Editing a nanobody against a Marinomonas thioesterase

The target is 4-hydroxybenzoyl-CoA thioesterase from Marinomonas, with this sequence: MQGKVQIKVRGFHLDIFQHVNNARYLEFLEEGRWAFFDEFNIGDDLLKQGIIWAIVNINIDFKAEASFGDVLEIDTQFTKLGNRSITMKQRIVNIANDKLVVEADVTYVCFSKEHNGAIPLPDDYRKKIAQAIG

The starting binder is a nanobody: DVQLQASGGGSVQAGGSLRLSCVASQNIDTDDGMGWYRQVPGSQRERVALIVDDLTLYAGSVEGRFTISRDNAKNSIYLQMNNLKPEDSAVYYCRAKTSSDYWGQGTQVTVSS

Folding the sequences together gives this model.
Amino acid sequence: MQGKVQIKVRGFHLDIFQHVNNARYLEFLEEGRWAFFDEFNIGDDLLKQGIIWAIVNINIDFKAEASFGDVLEIDTQFTKLGNRSITMKQRIVNIANDKLVVEADVTYVCFSKEHNGAIPLPDDYRKKIAQAIG
Amino acid sequence: DVQLQASGGGSVQAGGSLRLSCVASQNIDTDDGMGWYRQVPGSQRERVALIVDDLTLYAGSVEGRFTISRDNAKNSIYLQMNNLKPEDSAVYYCRAKTSSDYWGQGTQVTVSS
Repeated sequence: MQGKVQIKVRGFHLDIFQHVNNARYLEFLEEGRWAFFDEFNIGDDLLKQGIIWAIVNINIDFKAEASFGDVLEIDTQFTKLGNRSITMKQRIVNIANDKLVVEADVTYVCFSKEHNGAIPLPDDYRKKIAQAIG
Repeated sequence: DVQLQASGGGSVQAGGSLRLSCVASQNIDTDDGMGWYRQVPGSQRERVALIVDDLTLYAGSVEGRFTISRDNAKNSIYLQMNNLKPEDSAVYYCRAKTSSDYWGQGTQVTVSS
């Protein structure tokens, strides 16, 4: 199961070298993850149960630059499921030339406000995520 | 690179059983997904079973008849297929979904009436 969203590069995305600022890619990745969660109806129910998904690690590689007017496609998918953690793989591709711009692994841990710490994901959500991995 | 080798296919009468094996060339973390898929000519590949962490998931058409299992010491997953039906005839592929996507070469299962 894979989510996709497109972002067009604008002037306010650029640094002084006329390329997308590295910090902006983290924001693009976040938009990609939210588009995925919204499309597949994942996450809102966790907030209602007092459960917070917290990012504990992002491993990001910057493979190529992007410039004004480029259309970037952010691909998002689940790749790993542990008892308390979930890993998502994200890629950003420039659609005009199919060049890989960014590749990242994003790791979430499930936290409970009541327990003030990491908890196992509820079984129903683990099954949803397992189905999305396949 | 991970290489996957599937085996255990064959011909069997309806109602029979087969056990498929898939051996990975290296260890696959338990939080990575591994599974079995099947394909008949002219159709898309269909997920049959998935194992990730301690969870197992099955296609509705095989639930209660097929069991996926994992032996980490042997870098292997298995598919025990019981009460086989002619519609279970297909090429069965194993898959490992790590940060990359790895597929085995497939093993033919043929169930005759």

The target site spans strand residues, including T79, K80, L81 and K89, and a helix bearing R126, K127, A130, Q131 and I133, followed by the terminal G134. It offers positive charges beside small nonpolar surfaces. Numbering is sequential along each chain, and every edit is to the binder. All structures and outcomes are computer predictions rather than measurements.

1. What happens with D29Y in CDR1 and L55W in CDR2? Predicted binding is weaker than for the starting nanobody, which remains the working design. Binder D29 forms a salt bridge with target K80, while L55 rests against target R126 and K127. Lost charge or added bulk could be responsible, but the mutant cannot be placed reliably.

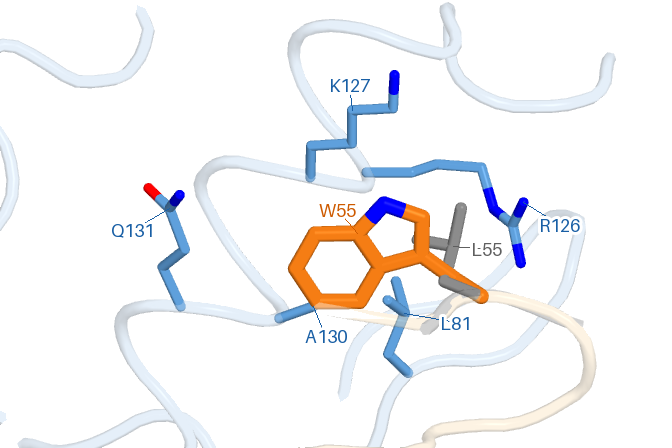
L55W is overlaid on the earlier pose near target R126 and K127, with the old side chain gray, the new one orange and target residues blue. The close-ups each come from a single predicted structure, whose polar contacts are dashed; the description keeps to bonds found in a majority of the models.

2. How do D31Y and L55K fare? The modelled interface deteriorates, leaving no dependable pose. In CDR1, D31 pairs with target K80 and shares a backbone hydrogen bond with target L81. Tyrosine may fit poorly there, or the new lysine may be repelled by target R126 and K127.

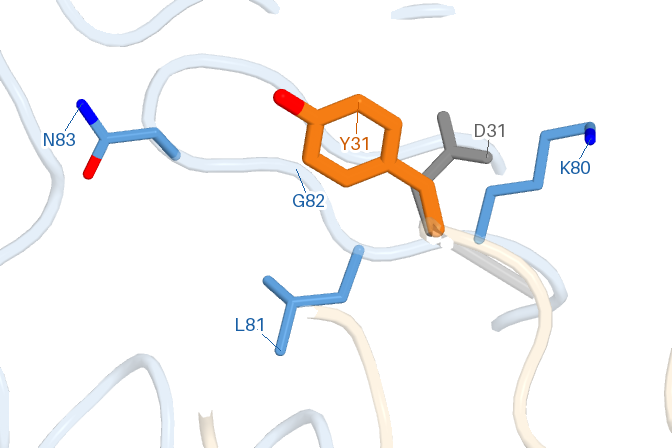
D31Y is overlaid on the earlier pose beside target K80, L81 and G82.

3. What does L57K do alone? It makes predicted binding weaker. This CDR2 leucine lies against target A130 and Q131. The lysine's contacts are uncertain, but a positive charge probably suits this basic helix less than a nonpolar side chain does.

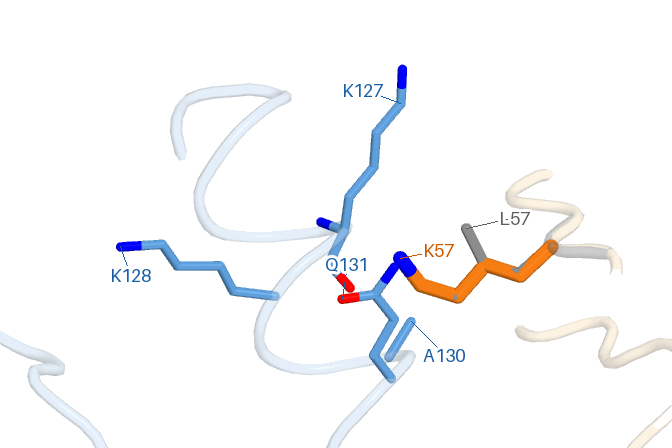
L57K appears on the earlier pose with target K127, A130 and Q131.

4. And G33R with L50F? The modelled interface deteriorates. G33 in CDR1 only grazes target T79 and I133, while L50 in CDR2 meets target A130 and G134. Both edits add bulk, but without a trustworthy pose the contacts cannot explain the result.

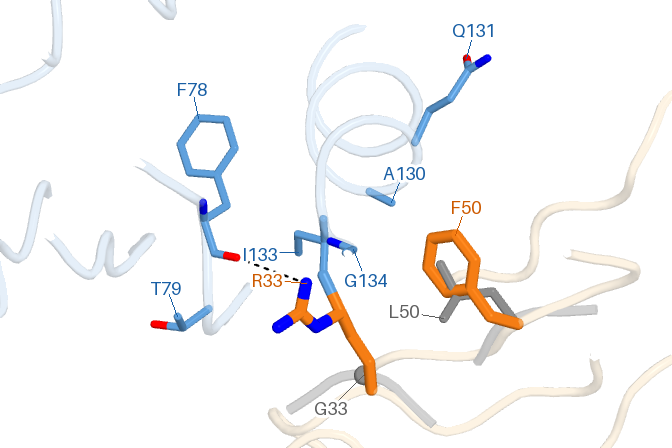
L50F and G33R are shown with target T79, A130, I133 and G134.

5. What follows from D31Q and R95S? Predicted binding is weaker. Glutamine cannot keep binder D31's salt bridge to target K80, and serine is probably too short to copy the hydrogen bond from R95, in CDR3, to the target's G134 backbone. The new arrangement is unresolved, so neither edit can be singled out.

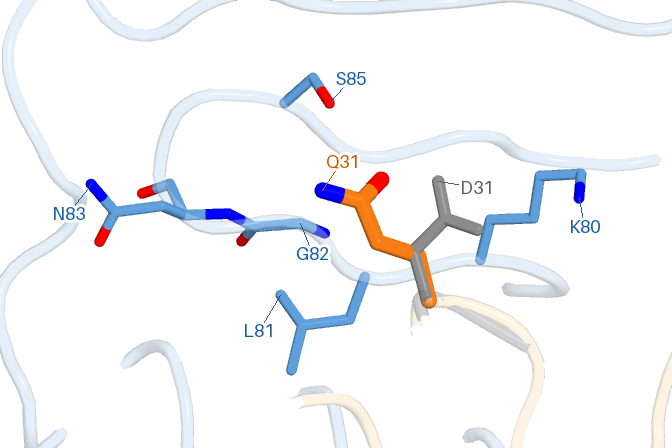
D31Q is laid onto the earlier pose near target K80 and L81.

6. How does CDR3 respond to R95M and S99E? The modelled interface deteriorates. Methionine cannot donate arginine's hydrogen bond to target G134. Glutamate replaces a serine that brushes target K89 and might attract that lysine, but no reliable pose shows whether it does.

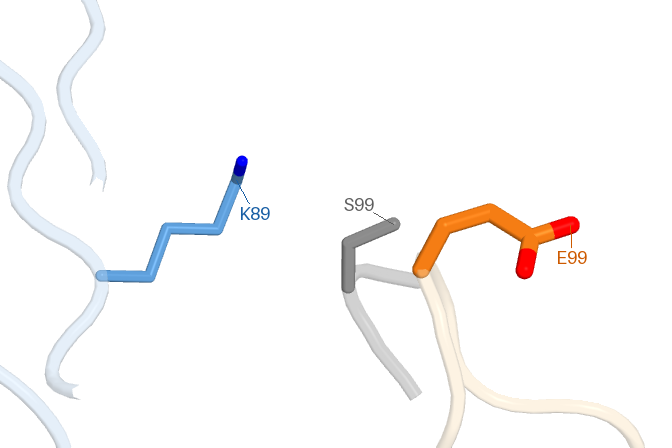
S99E is shown beside target K89.

7. What if D31Y is paired with D53A? Predicted binding comes out weaker, and the mutant's placement is uncertain. D53 in CDR2 touches target G82 and forms a salt bridge with target R126. Alanine leaves no polar group there, while tyrosine may crowd the binder's contact with target K80 and L81.

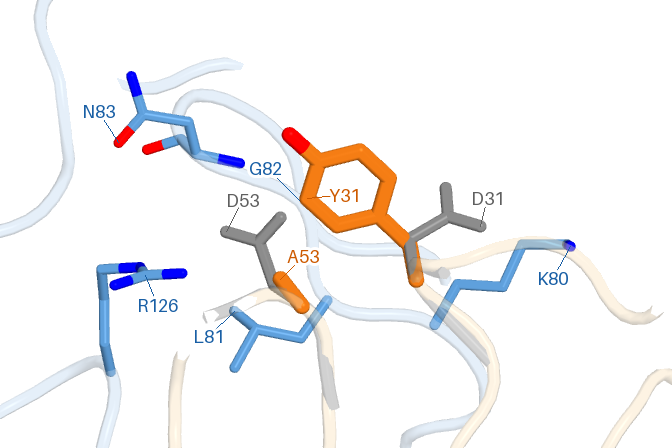
D31Y and D53A are overlaid on the earlier pose with target K80, L81, G82 and R126.

8. What comes of K97W and S99P? Here the modelled interface deteriorates. Tryptophan replaces a CDR3 lysine that hydrogen-bonds to target Q77, and proline restricts the backbone near target K89. Either could unsettle the loop, though the new contacts are unknown.

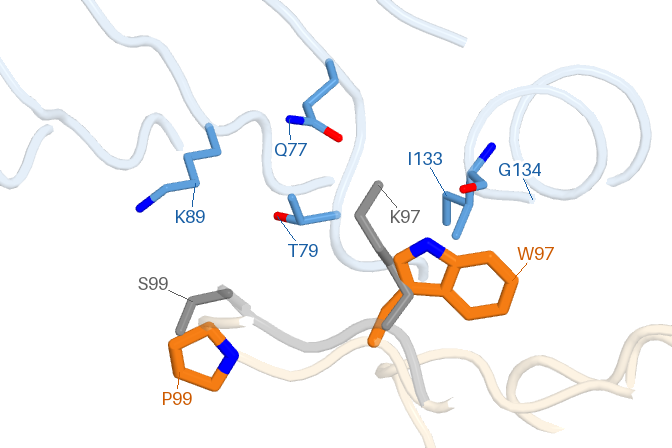
K97W and S99P appear on the earlier pose near target Q77, T79 and K89.

9. How about D54K and L57Q, both in CDR2? Predicted binding is weaker, with no clear pose. The first edit reverses a charge paired with target R126, and the second puts a polar group where leucine meets target A130 and Q131. Repulsion and poorer packing are both plausible.

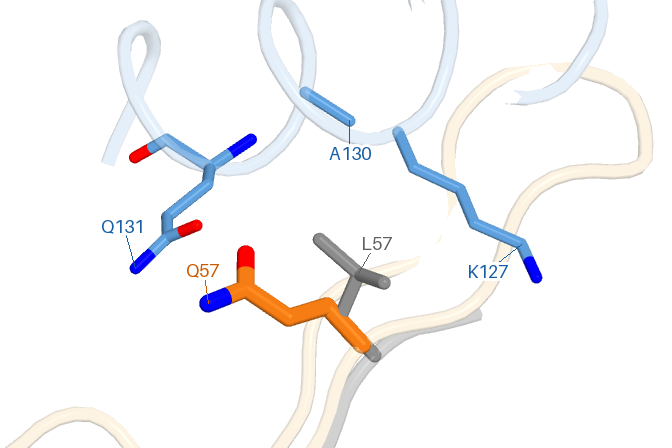
L57Q is shown with target K127, A130 and Q131.

10. What does D53Y do by itself? The modelled interface deteriorates, so the starting nanobody is still the working design. The aspartate's salt bridge to target R126 is forfeited, and a large ring may not fit beside target G82. The mutant's position is too uncertain to confirm crowding.

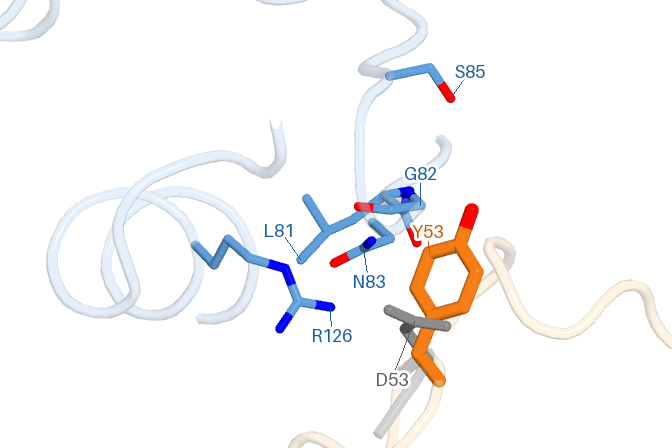
D53Y is laid onto the earlier pose by target G82, N83 and R126.

11. Where do D32Y and L55V lead? Predicted binding is far stronger, and this mutant becomes the working design. In CDR1, Y32 trades a salt bridge with target K80 for packing against both T79 and K80. Binder V55 keeps the leucine's contacts with target R126 and K127 and adds A130. Elsewhere, binder L57 reaches target K127, while binder D31 loses its salt bridge to K80. Better packing seems to outweigh the lost charge pairs, though the two edits' shares cannot be separated.

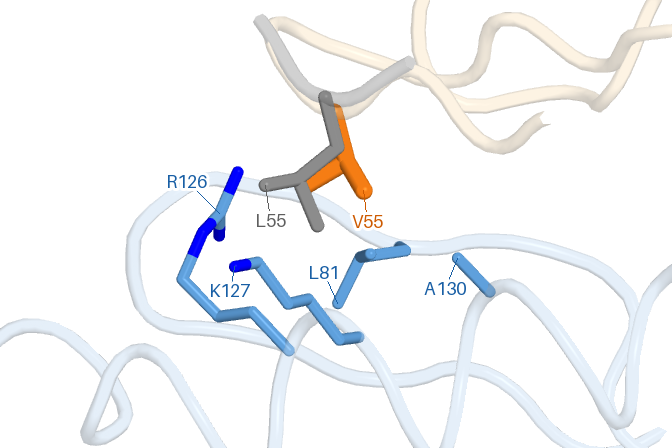
L55V is shown among target L81, R126, K127 and A130.

12. What about two CDR1 leucines, D31L and G33L? The modelled interface deteriorates sharply, and both are dropped. In the working design, D31 lies against target K80 and L81 and bonds to the L81 backbone, while G33 skims target I133. The leucines may disrupt this close approach, but no credible pose shows how.

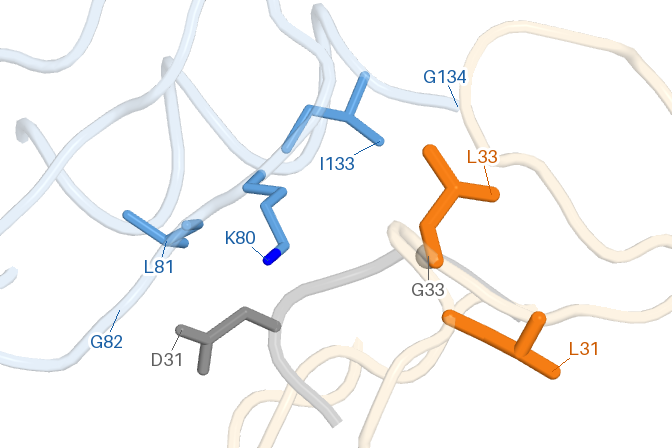
D31L and G33L are overlaid on the earlier pose near target K80, L81 and I133.

13. How do L50W and D54Y compare? Predicted binding is about the same, so the working design stands. Binder W50 retains contact with target G134, reaches I133 and hydrogen-bonds to the A130 backbone. Binder Y54 exchanges the salt bridge with target R126 for packing on it and hydrogen bonds to target D123 and R126. The gains may simply offset the lost charge pair.

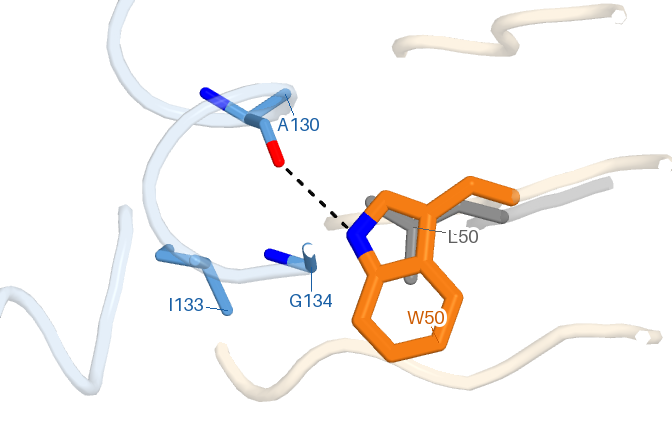
L50W is shown with target A130, I133 and G134.

14. What is the effect of D31E? The modelled interface improves, and the edit is kept. Glutamate preserves the packing against target K80 and L81 and the backbone bond to L81, and also touches target G82. Since the charge is unchanged and no salt bridge appears, its extra reach is the likely reason.

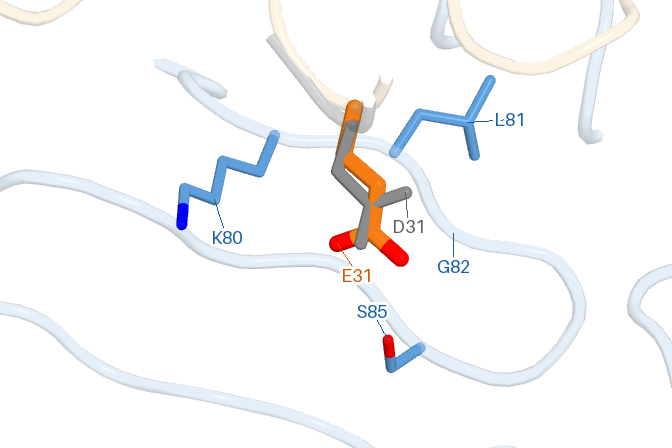
D31E is shown beside target K80, L81 and G82.

15. What do L50H and D54A bring? Predicted binding is weaker, and neither is retained. Binder H50 moves from target G134 to I133 and hydrogen-bonds to the A130 and I133 backbones. The binder's framework R47 likewise shifts a hydrogen bond from G134 to I133, and its R95 settles against G134. Binder A54, however, makes no lasting contact, so losing the salt bridge to target R126 without a substitute may outweigh these gains.

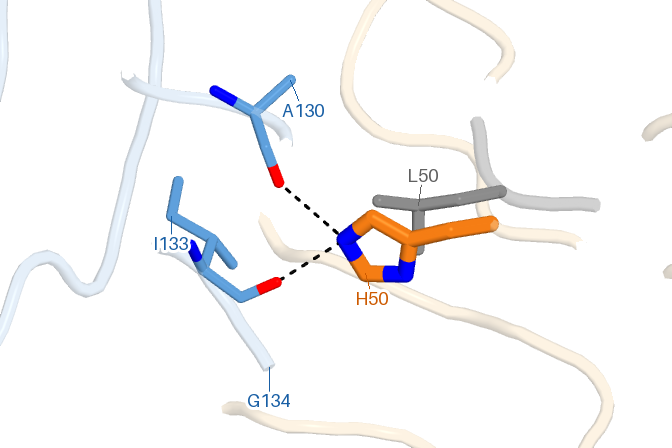
L50H is shown near target A130, I133 and G134.

16. What results from D53N with S99D? The modelled interface improves, and both join the working design. Binder N53 gives up target G82 and R126 for hydrogen bonds to target N83 and the L81 backbone. Binder D99 turns a glancing contact with target K89 into packing and a salt bridge, and its backbone bonds to target R91, although its charge sits near target D105. Either edit, or both, could supply the gain.

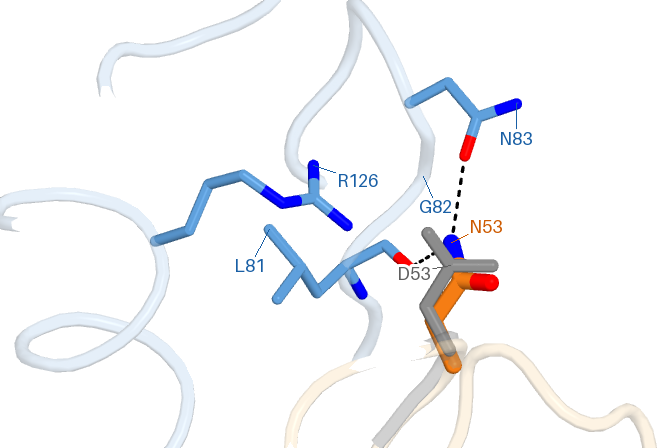
D53N is shown with target L81, G82, N83 and R126.

The best design overall carries D31E, D32Y, D53N, L55V and S99D. Its interface is modelled with confidence, and predicted binding is far stronger than at the start.

Its sequence is: DVQLQASGGGSVQAGGSLRLSCVASQNIDTEYGMGWYRQVPGSQRERVALIVNDVTLYAGSVEGRFTISRDNAKNSIYLQMNNLKPEDSAVYYCRAKTDSDYWGQGTQVTVSS

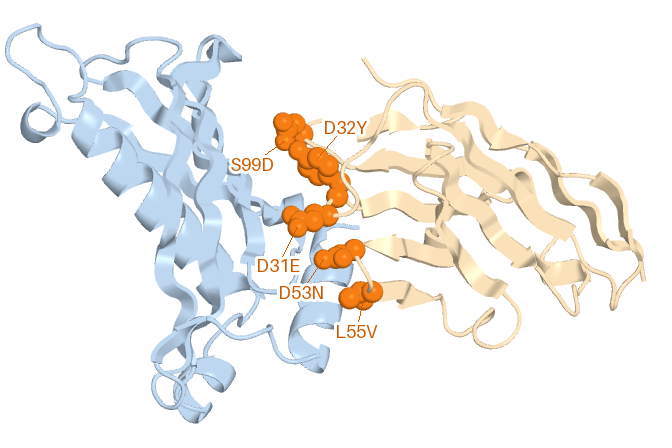
The whole final complex shows the target in pale blue and the binder in pale orange, with side chains that differ from the start as orange spheres.

Against this target, the predictions favor close packing supported by well-placed polar groups. In CDR1, they favor glutamate at 31 and tyrosine at 32 along target T79 to G82, with a backbone bond to L81 and binder D29 paired with K80. In CDR2, they favor modest nonpolar side chains, V52, V55 and L57, around target A130, and a small polar asparagine at 53. Binder position 54 appears to need a side chain that engages target R126, as aspartate does. In CDR3, K97 bonds to target Q77 and D99 pairs with target K89. Of the retained edits, only D31E is tested alone.

The predictions argue against lysine at binder position 57 and tyrosine at 53. Paired edits also cast doubt on lysine at 54 or 55, tryptophan at 55, tyrosine, leucine or glutamine at 31, and large side chains at 33. Extra contacts near the target's terminus do not guarantee stronger predicted binding, and a salt bridge seems worth giving up only when packing or hydrogen bonds take its place.